# An antibody Fv against a transcriptional regulator: interface variants

The starting design was an antibody Fv modelled against a transcriptional regulator, where it lay across a patch of strands and an adjoining loop. All structures and binding changes described here were computed, not measured.

Target sequence: MTEKSYAEMTEQELREEIARLKEKARKAEQLGIVNEYAVYERKATMAAAYLIDPGTIVKGELYRIDGAPGEFFKVEYLKGRFAWGYRLGGERFEEALPISILLPMKAGK

Starting design: VH: QVQLVQSGAEVKKPGASVKVSCKASGYTSIDDFMHWVRQAPGQGLEWMGYIFPYLGTTKYNEKFKGKATMTSDTSASTAYMELSSLRSDDTAVYYCARSEGVSLYFPYWGQGTTVTVSS VL: DIVMTQSPSTLSASVGDRVTITCKASQSISKYLAWYQQKPGKAPKLLISDASKLQSGVPSRFSGSGSGTEFTLTISSLQPDDFATYFCQQDKKSPLTFGQGTKLEIK

Predicted structure:
Amino acid sequence: MTEKSYAEMTEQELREEIARLKEKARKAEQLGIVNEYAVYERKATMAAAYLIDPGTIVKGELYRIDGAPGEFFKVEYLKGRFAWGYRLGGERFEEALPISILLPMKAGK
Amino acid sequence: QVQLVQSGAEVKKPGASVKVSCKASGYTSIDDFMHWVRQAPGQGLEWMGYIFPYLGTTKYNEKFKGKATMTSDTSASTAYMELSSLRSDDTAVYYCARSEGVSLYFPYWGQGTTVTVSS
Amino acid sequence: DIVMTQSPSTLSASVGDRVTITCKASQSISKYLAWYQQKPGKAPKLLISDASKLQSGVPSRFSGSGSGTEFTLTISSLQPDDFATYFCQQDKKSPLTFGQGTKLEIK
């Protein structure tokens, strides 16, 4: 039973939930429980998307993808906490990624 | 106006290697890809792969893995394709072609470089 | 790999004719098909992208249609400059693949 959706959480509640989920992911990884690790990481990713102002994601810009080194995502539009677009150089398939996994092309620069 | 200018024709013996260059001029963007396309005499077009010059990452058609090596020099706006261990059936015209953004069709082509492999 | 099959392989026609070239994909490629014109000794020239989008500087007598697996290139009134070989190319996914070509010859 989910009493509160991520959209209903305060920033403090989101940060606490992310910390809880990341600790669960770390323990699942230590125990080699791959499916649980993936679930907790996905949940943490979704919760983290609610800490990011969608207005900081720029339509038409390229982003790196957290967890997919060497891959880039060109944003077409936003819908809620998802960016819709295409991976460069890959299949012409529109997909949605949580905005929390979009990283700027130049770190700090 | 984008222009792609390739290095000149090459005649090689079997077992040699060849490196073809493709210099881009005009407007370019960090999300542009350089592709290489082969056309054997009297034959159709065959996509060999691309290089993403911003990162130097490549994707090869499996048929040409180990045969072709694609590199780039962004400071010179030049892409390279090297063919190793040449055989007579590597005789072809080799084109560079540029795609833009997420699209992988080619609005810009080099003039082609003829590579002839004969003993 | 997505196999692109063009028909006919050779087409003879006269100036002023309406001609149609077809391209069939072995699986759905949505709208992600391009058409090229190639003259002997020259690089291919992009005519149409995304099945129907006419490129800048290409005469309006060229048009493209289709989606999924079947696509057509149409020249509404053939001109002398149009005698060439035409290729389709899918850009749905790697490896990018071309049709075998259609040679359009003057009758």

Binder residues carry H: or L: for the heavy or light chain, target residues have no prefix, and numbering is sequential along each chain.

The heavy chain covered the largely hydrophobic part of the site. H:I30 and H:D31 lay against L62, with H:D31 also forming a salt bridge to K74. H:F52 and H:L55 met F72, H:Y54 met M105, and H:V102 rested on K74, Y86 and L88. H:F33, H:Y50 and H:L104 gathered around L88 and G89. The light chain held the charged end of that loop: L:Y32 and L:D91 engaged R92, while L:K92 and L:K93 engaged E91.

## 1. L:D91N

As a result of L:D91N, predicted affinity decreased. The aspartate in CDR-L3 had formed a salt bridge with R92, and with asparagine the Fv could not be placed reliably. The amide is similar in size but neutral, which suggests that the negative charge mattered. The starting design remained the current lead.

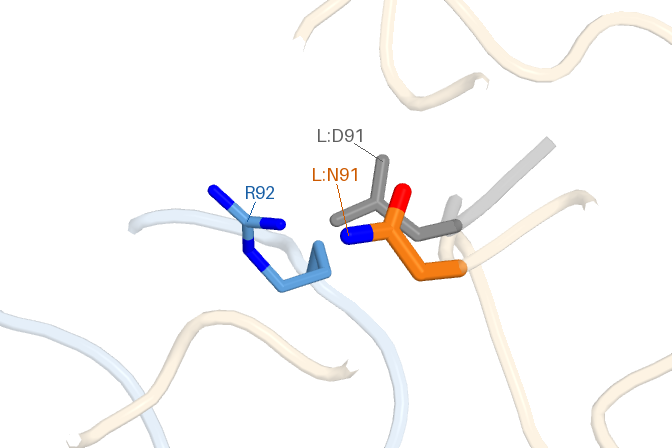
The L:D91N swap beside target R92, with the old side chain in gray, the new one in orange and target residues in blue. Throughout, dashed lines are the polar contacts of just the one model drawn; some don't hold up in repeat predictions, and the text doesn't count them.

## 2. H:F33L

Bearing H:F33L, the binder was predicted to bind more strongly. In CDR-H1, phenylalanine had touched L88 and G89, whereas leucine touched only L88. H:F52 now reached L62 and L88, and H:D31 settled against K74, although H:I30 left L62 and H:Y50 lost its hydrogen bond to the G89 backbone. The smaller side chain may have let its neighbours sit closer to the strands. This variant became the current lead.

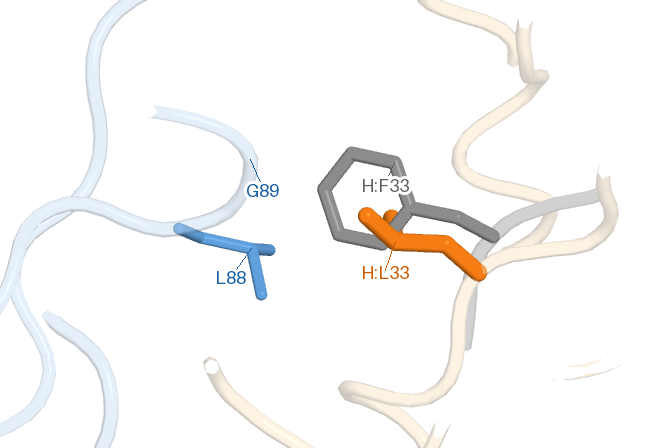
The H:F33L swap with target L88 and G89.

## 3. L:Y32N

For L:Y32N, the computed binding verdict was unfavorable. Both residues contacted R92 from CDR-L1, so the contacts alone did not explain the drop. An aromatic ring offers arginine a broad face for stacking and cation–π attraction, which a short amide probably could not replace. Tyrosine was kept.

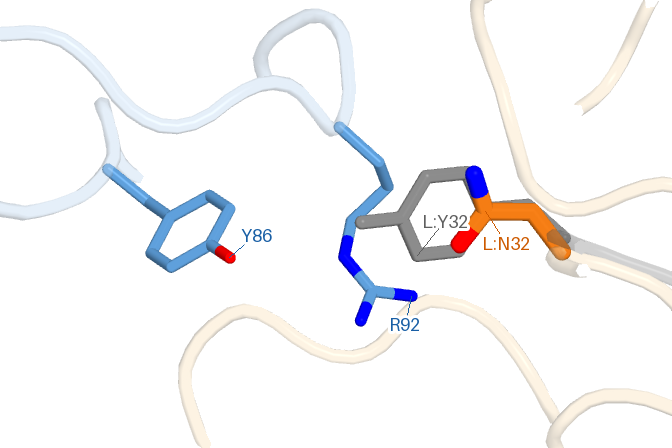
The L:Y32N swap with target Y86 and R92.

## 4. H:L55A

With H:L55A made, binding was expected to be far better. In the current lead, this CDR-H2 leucine touched both F72 and M105, while alanine kept only F72. A large gain from a smaller side chain suggests that leucine had crowded the surface near M105. The swap was carried forward alongside H:F33L.

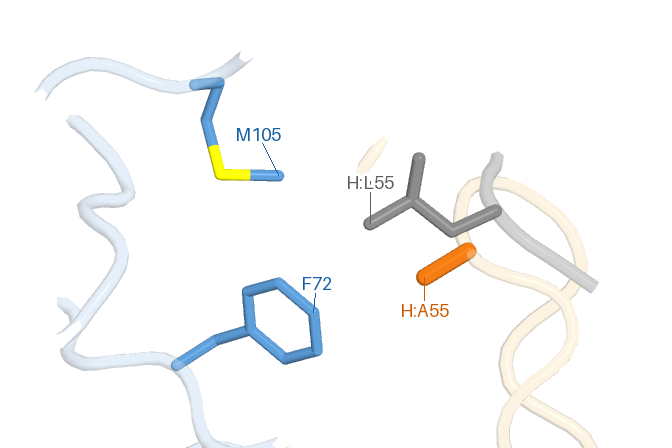
The H:L55A swap with target F72 and M105.

## 5. H:A55I

Following H:A55I, modelled affinity fell. Isoleucine kept the F72 contact and restored the one with M105. Both larger aliphatic residues had thus reached M105 and fared worse than alanine, supporting the inference that this position had little room. Alanine stayed.

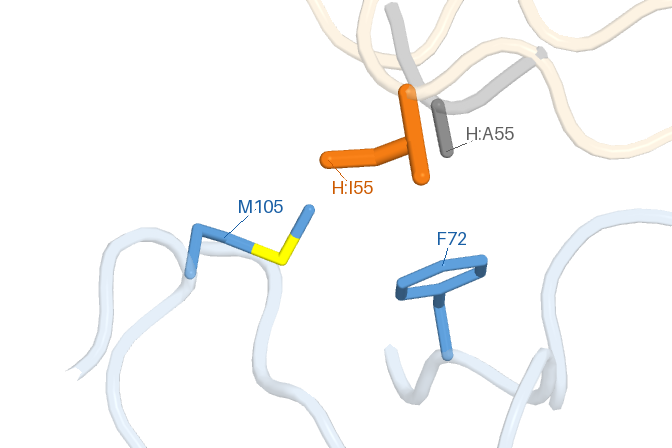
The H:A55I swap with target F72 and M105.

## 6. H:F52I

Carrying H:F52I, the binder showed about the same predicted binding strength. The CDR-H2 phenylalanine had spanned L62, F72 and L88; isoleucine gave up L62, and H:D31 lost its packing against K74. In exchange, H:I30 returned to L62, and H:Y50 and H:T57 hydrogen-bonded to the backbones of G89 and G70, respectively. These changes may have offset one another, and the current lead stood.

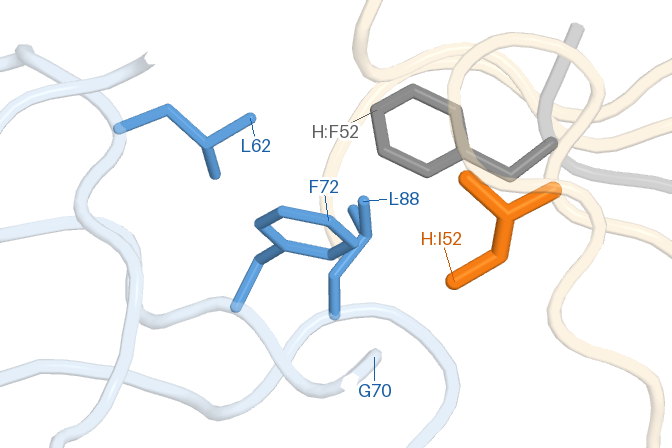
The H:F52I swap with target L62, G70, F72 and L88.

## 7. H:Y50F

For H:Y50F, the predicted effect on binding was neutral. Either ring lay against G89 from CDR-H2. The tyrosine's hydrogen bond to that glycine was already absent in the current lead, which may explain why removing the hydroxyl mattered little. The swap was not retained.

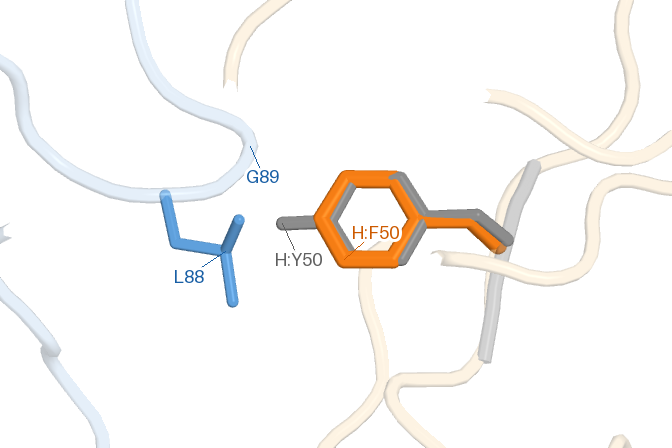
The H:Y50F swap with target L88 and G89.

## 8. H:F52D+H:S103Q+L:Y32D

With H:F52D+H:S103Q+L:Y32D, binding was expected to be far poorer. Previously H:F52 had covered L62, F72 and L88, L:Y32 had leaned on R92, and H:S103 in CDR-H3 had grazed the same arginine. The variant had no dependable placement and was dropped. Putting a charge against a hydrophobic patch and removing the ring beside R92 were both plausible costs, but their shares could not be separated.

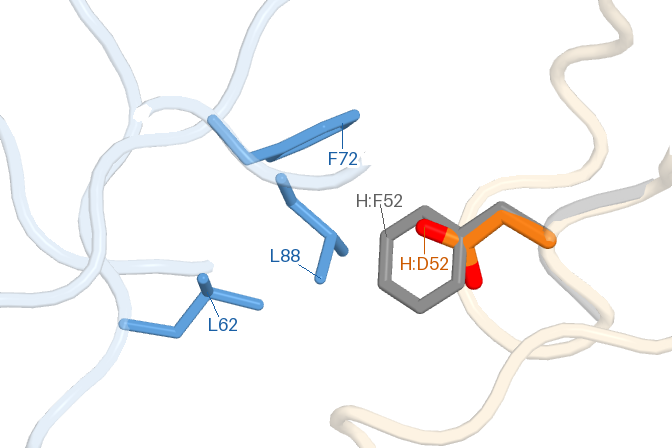
The H:F52D swap with target L62, F72 and L88, shown with the variant laid onto the earlier design's pose.

## 9. L:Y32E

As a result of L:Y32E, predicted affinity dropped sharply. Tyrosine had rested against R92, and with glutamate the binding arrangement became uncertain. Although glutamate can pair with arginine, this result and that of L:Y32N suggest that the position needed a ring more than a polar partner. Another acid near L:D91 may also have been repelled. The current lead was unchanged.

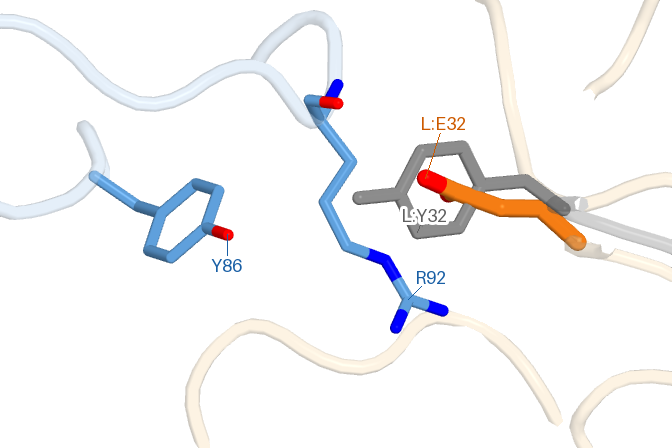
The L:Y32E swap with target Y86 and R92.

## 10. H:S103K

Bearing H:S103K, the binder was modelled to bind with essentially unchanged strength. Lysine lay along R92, which serine had only brushed. L:D50 gained a salt bridge to R92, while the H:V102 backbone lost its hydrogen bond to that residue. The arginine appeared to trade partners without net benefit, and serine was kept.

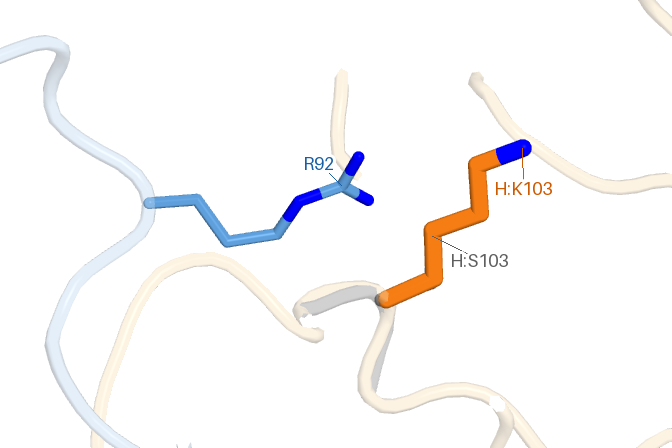
The H:S103K swap with target R92.

## 11. H:F52V+H:T57Q+L:Y32F

For H:F52V+H:T57Q+L:Y32F, the computed binding verdict was strongly unfavorable. Valine retained L88 but lost L62 and F72. Glutamine, also in CDR-H2, pressed against G70 and F72, which threonine had scarcely reached, and L:F32 preserved the contact with R92. Elsewhere, H:D31 gained contact with L62, and the H:V102 backbone lost its hydrogen bond to R92. Thinner coverage of the hydrophobic patch may have contributed, though no swap was isolated. The variant was set aside.

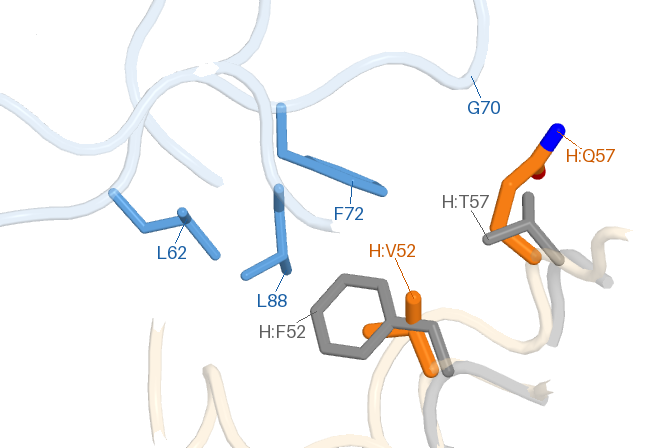
The H:F52V and H:T57Q swaps with target L62, G70, F72 and L88.

## 12. H:T57L

With H:T57L made, binding was expected to be poorer. Leucine turned threonine's marginal approach to G70 and F72 into full contact, and H:V102 gained contact with L88. These additions did not explain the decline, although bulk may be hard to accommodate beside the G70 loop. Threonine was retained.

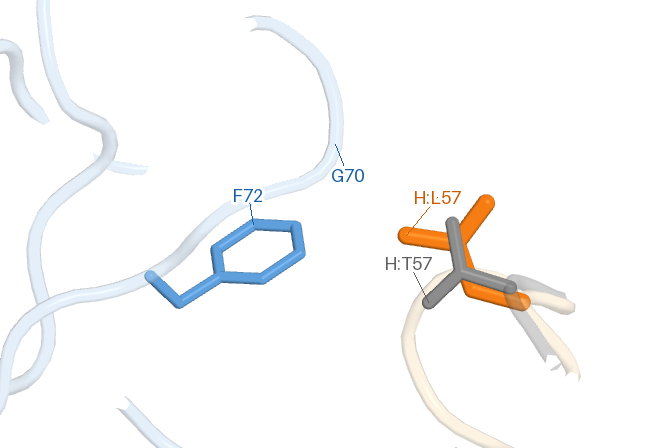
The H:T57L swap with target G70 and F72.

## 13. L:S30N

After L:S30N, predicted affinity held. Neither residue made a consistent target contact from this CDR-L1 position, which probably explains the tolerance. L:K92 lost its packing against E91 at no evident cost. The swap was not carried forward.

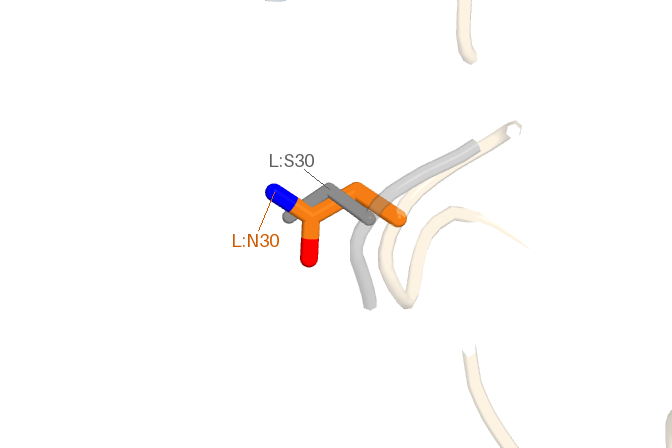
The L:S30N swap, with no target residue close enough to be drawn.

## 14. L:Y32F+L:D91E+L:S94P

Bearing L:Y32F+L:D91E+L:S94P, the binder was predicted to bind more strongly. L:F32 kept a ring against R92. L:E91 preserved the negative charge but only skimmed R92, without the former salt bridge. In CDR-L3, serine had hardly reached G89, whereas L:P94 sat against G90.

In the heavy chain, H:Y50 regained its hydrogen bond to the G89 backbone, H:L104 reached R92, and H:V102 gained L88 while losing its backbone hydrogen bond to R92. Proline may have stiffened CDR-L3 and improved the fit around the target loop, but the gain could be assigned only to the swaps together. This variant became the current lead.

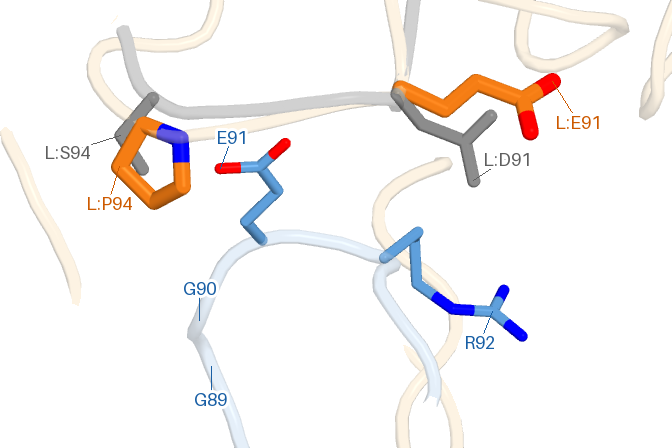
The L:S94P and L:D91E swaps with target G89, G90, E91 and R92.

## 15. H:L104F

For H:L104F, the predicted effect on binding was unfavorable. The CDR-H3 leucine had touched G89 and R92, while phenylalanine touched G89 and G90. The larger, rigid ring may have fitted the loop less well, giving up the arginine for a glycine. Leucine was kept.

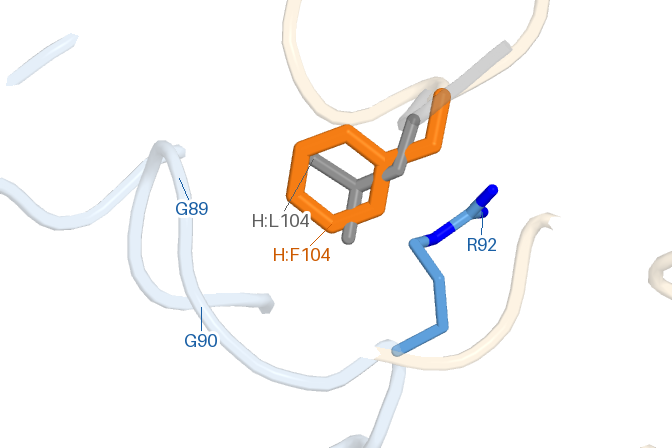
The H:L104F swap with target G89, G90 and R92.

## The final design and what the target favors

The best design was variant 14, which carried H:F33L+H:L55A+L:Y32F+L:D91E+L:S94P. Its predicted binding was far better than that of the start, and its interface was modelled with confidence.

Final design: VH: QVQLVQSGAEVKKPGASVKVSCKASGYTSIDDLMHWVRQAPGQGLEWMGYIFPYAGTTKYNEKFKGKATMTSDTSASTAYMELSSLRSDDTAVYYCARSEGVSLYFPYWGQGTTVTVSS VL: DIVMTQSPSTLSASVGDRVTITCKASQSISKFLAWYQQKPGKAPKLLISDASKLQSGVPSRFSGSGSGTEFTLTISSLQPDDFATYFCQQEKKPPLTFGQGTKLEIK

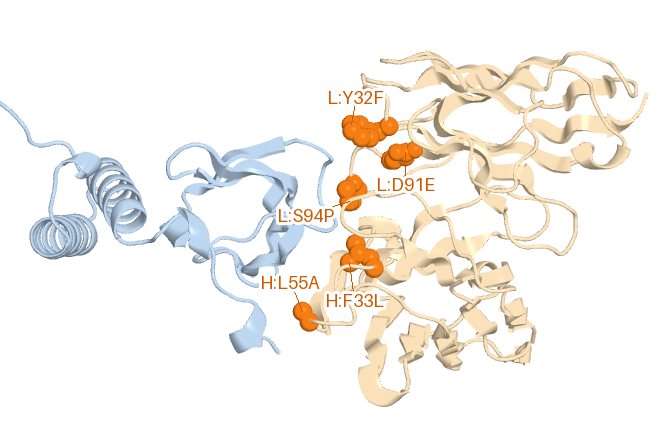
The whole final complex, with the target in pale blue, the binder in pale orange and side chains that differ from the start as orange spheres.

On the hydrophobic patch of L62, F72, L88 and M105, the predictions favor a sizeable nonpolar residue at H:52, either phenylalanine or isoleucine, with more compact neighbours: leucine at H:33, alanine at H:55 and threonine at H:57. H:D31 paired with K74, H:Y54 on M105 and H:V102 over K74, Y86 and L88 complete this side, though none was varied.

Along the loop from G89 to R92, they favor an aromatic ring at H:50, leucine at H:104, an aromatic ring at L:32 and an acid at L:91. Glutamate there and proline at L:94 are supported only in combination with L:F32. The unvaried L:K92 supplies a salt bridge to E91 and hydrogen bonds to the R92 backbone, with L:K93 also touching E91.

The predictions argue against extra bulk at H:33, H:55, H:57 or H:104, an amide or acid at L:32, and a neutral amide at L:91. Aspartate and valine at H:52 are also suspect, although each appeared only alongside other swaps. At this site, modelled binding appears to depend more on side chains of suitable size than on added contacts.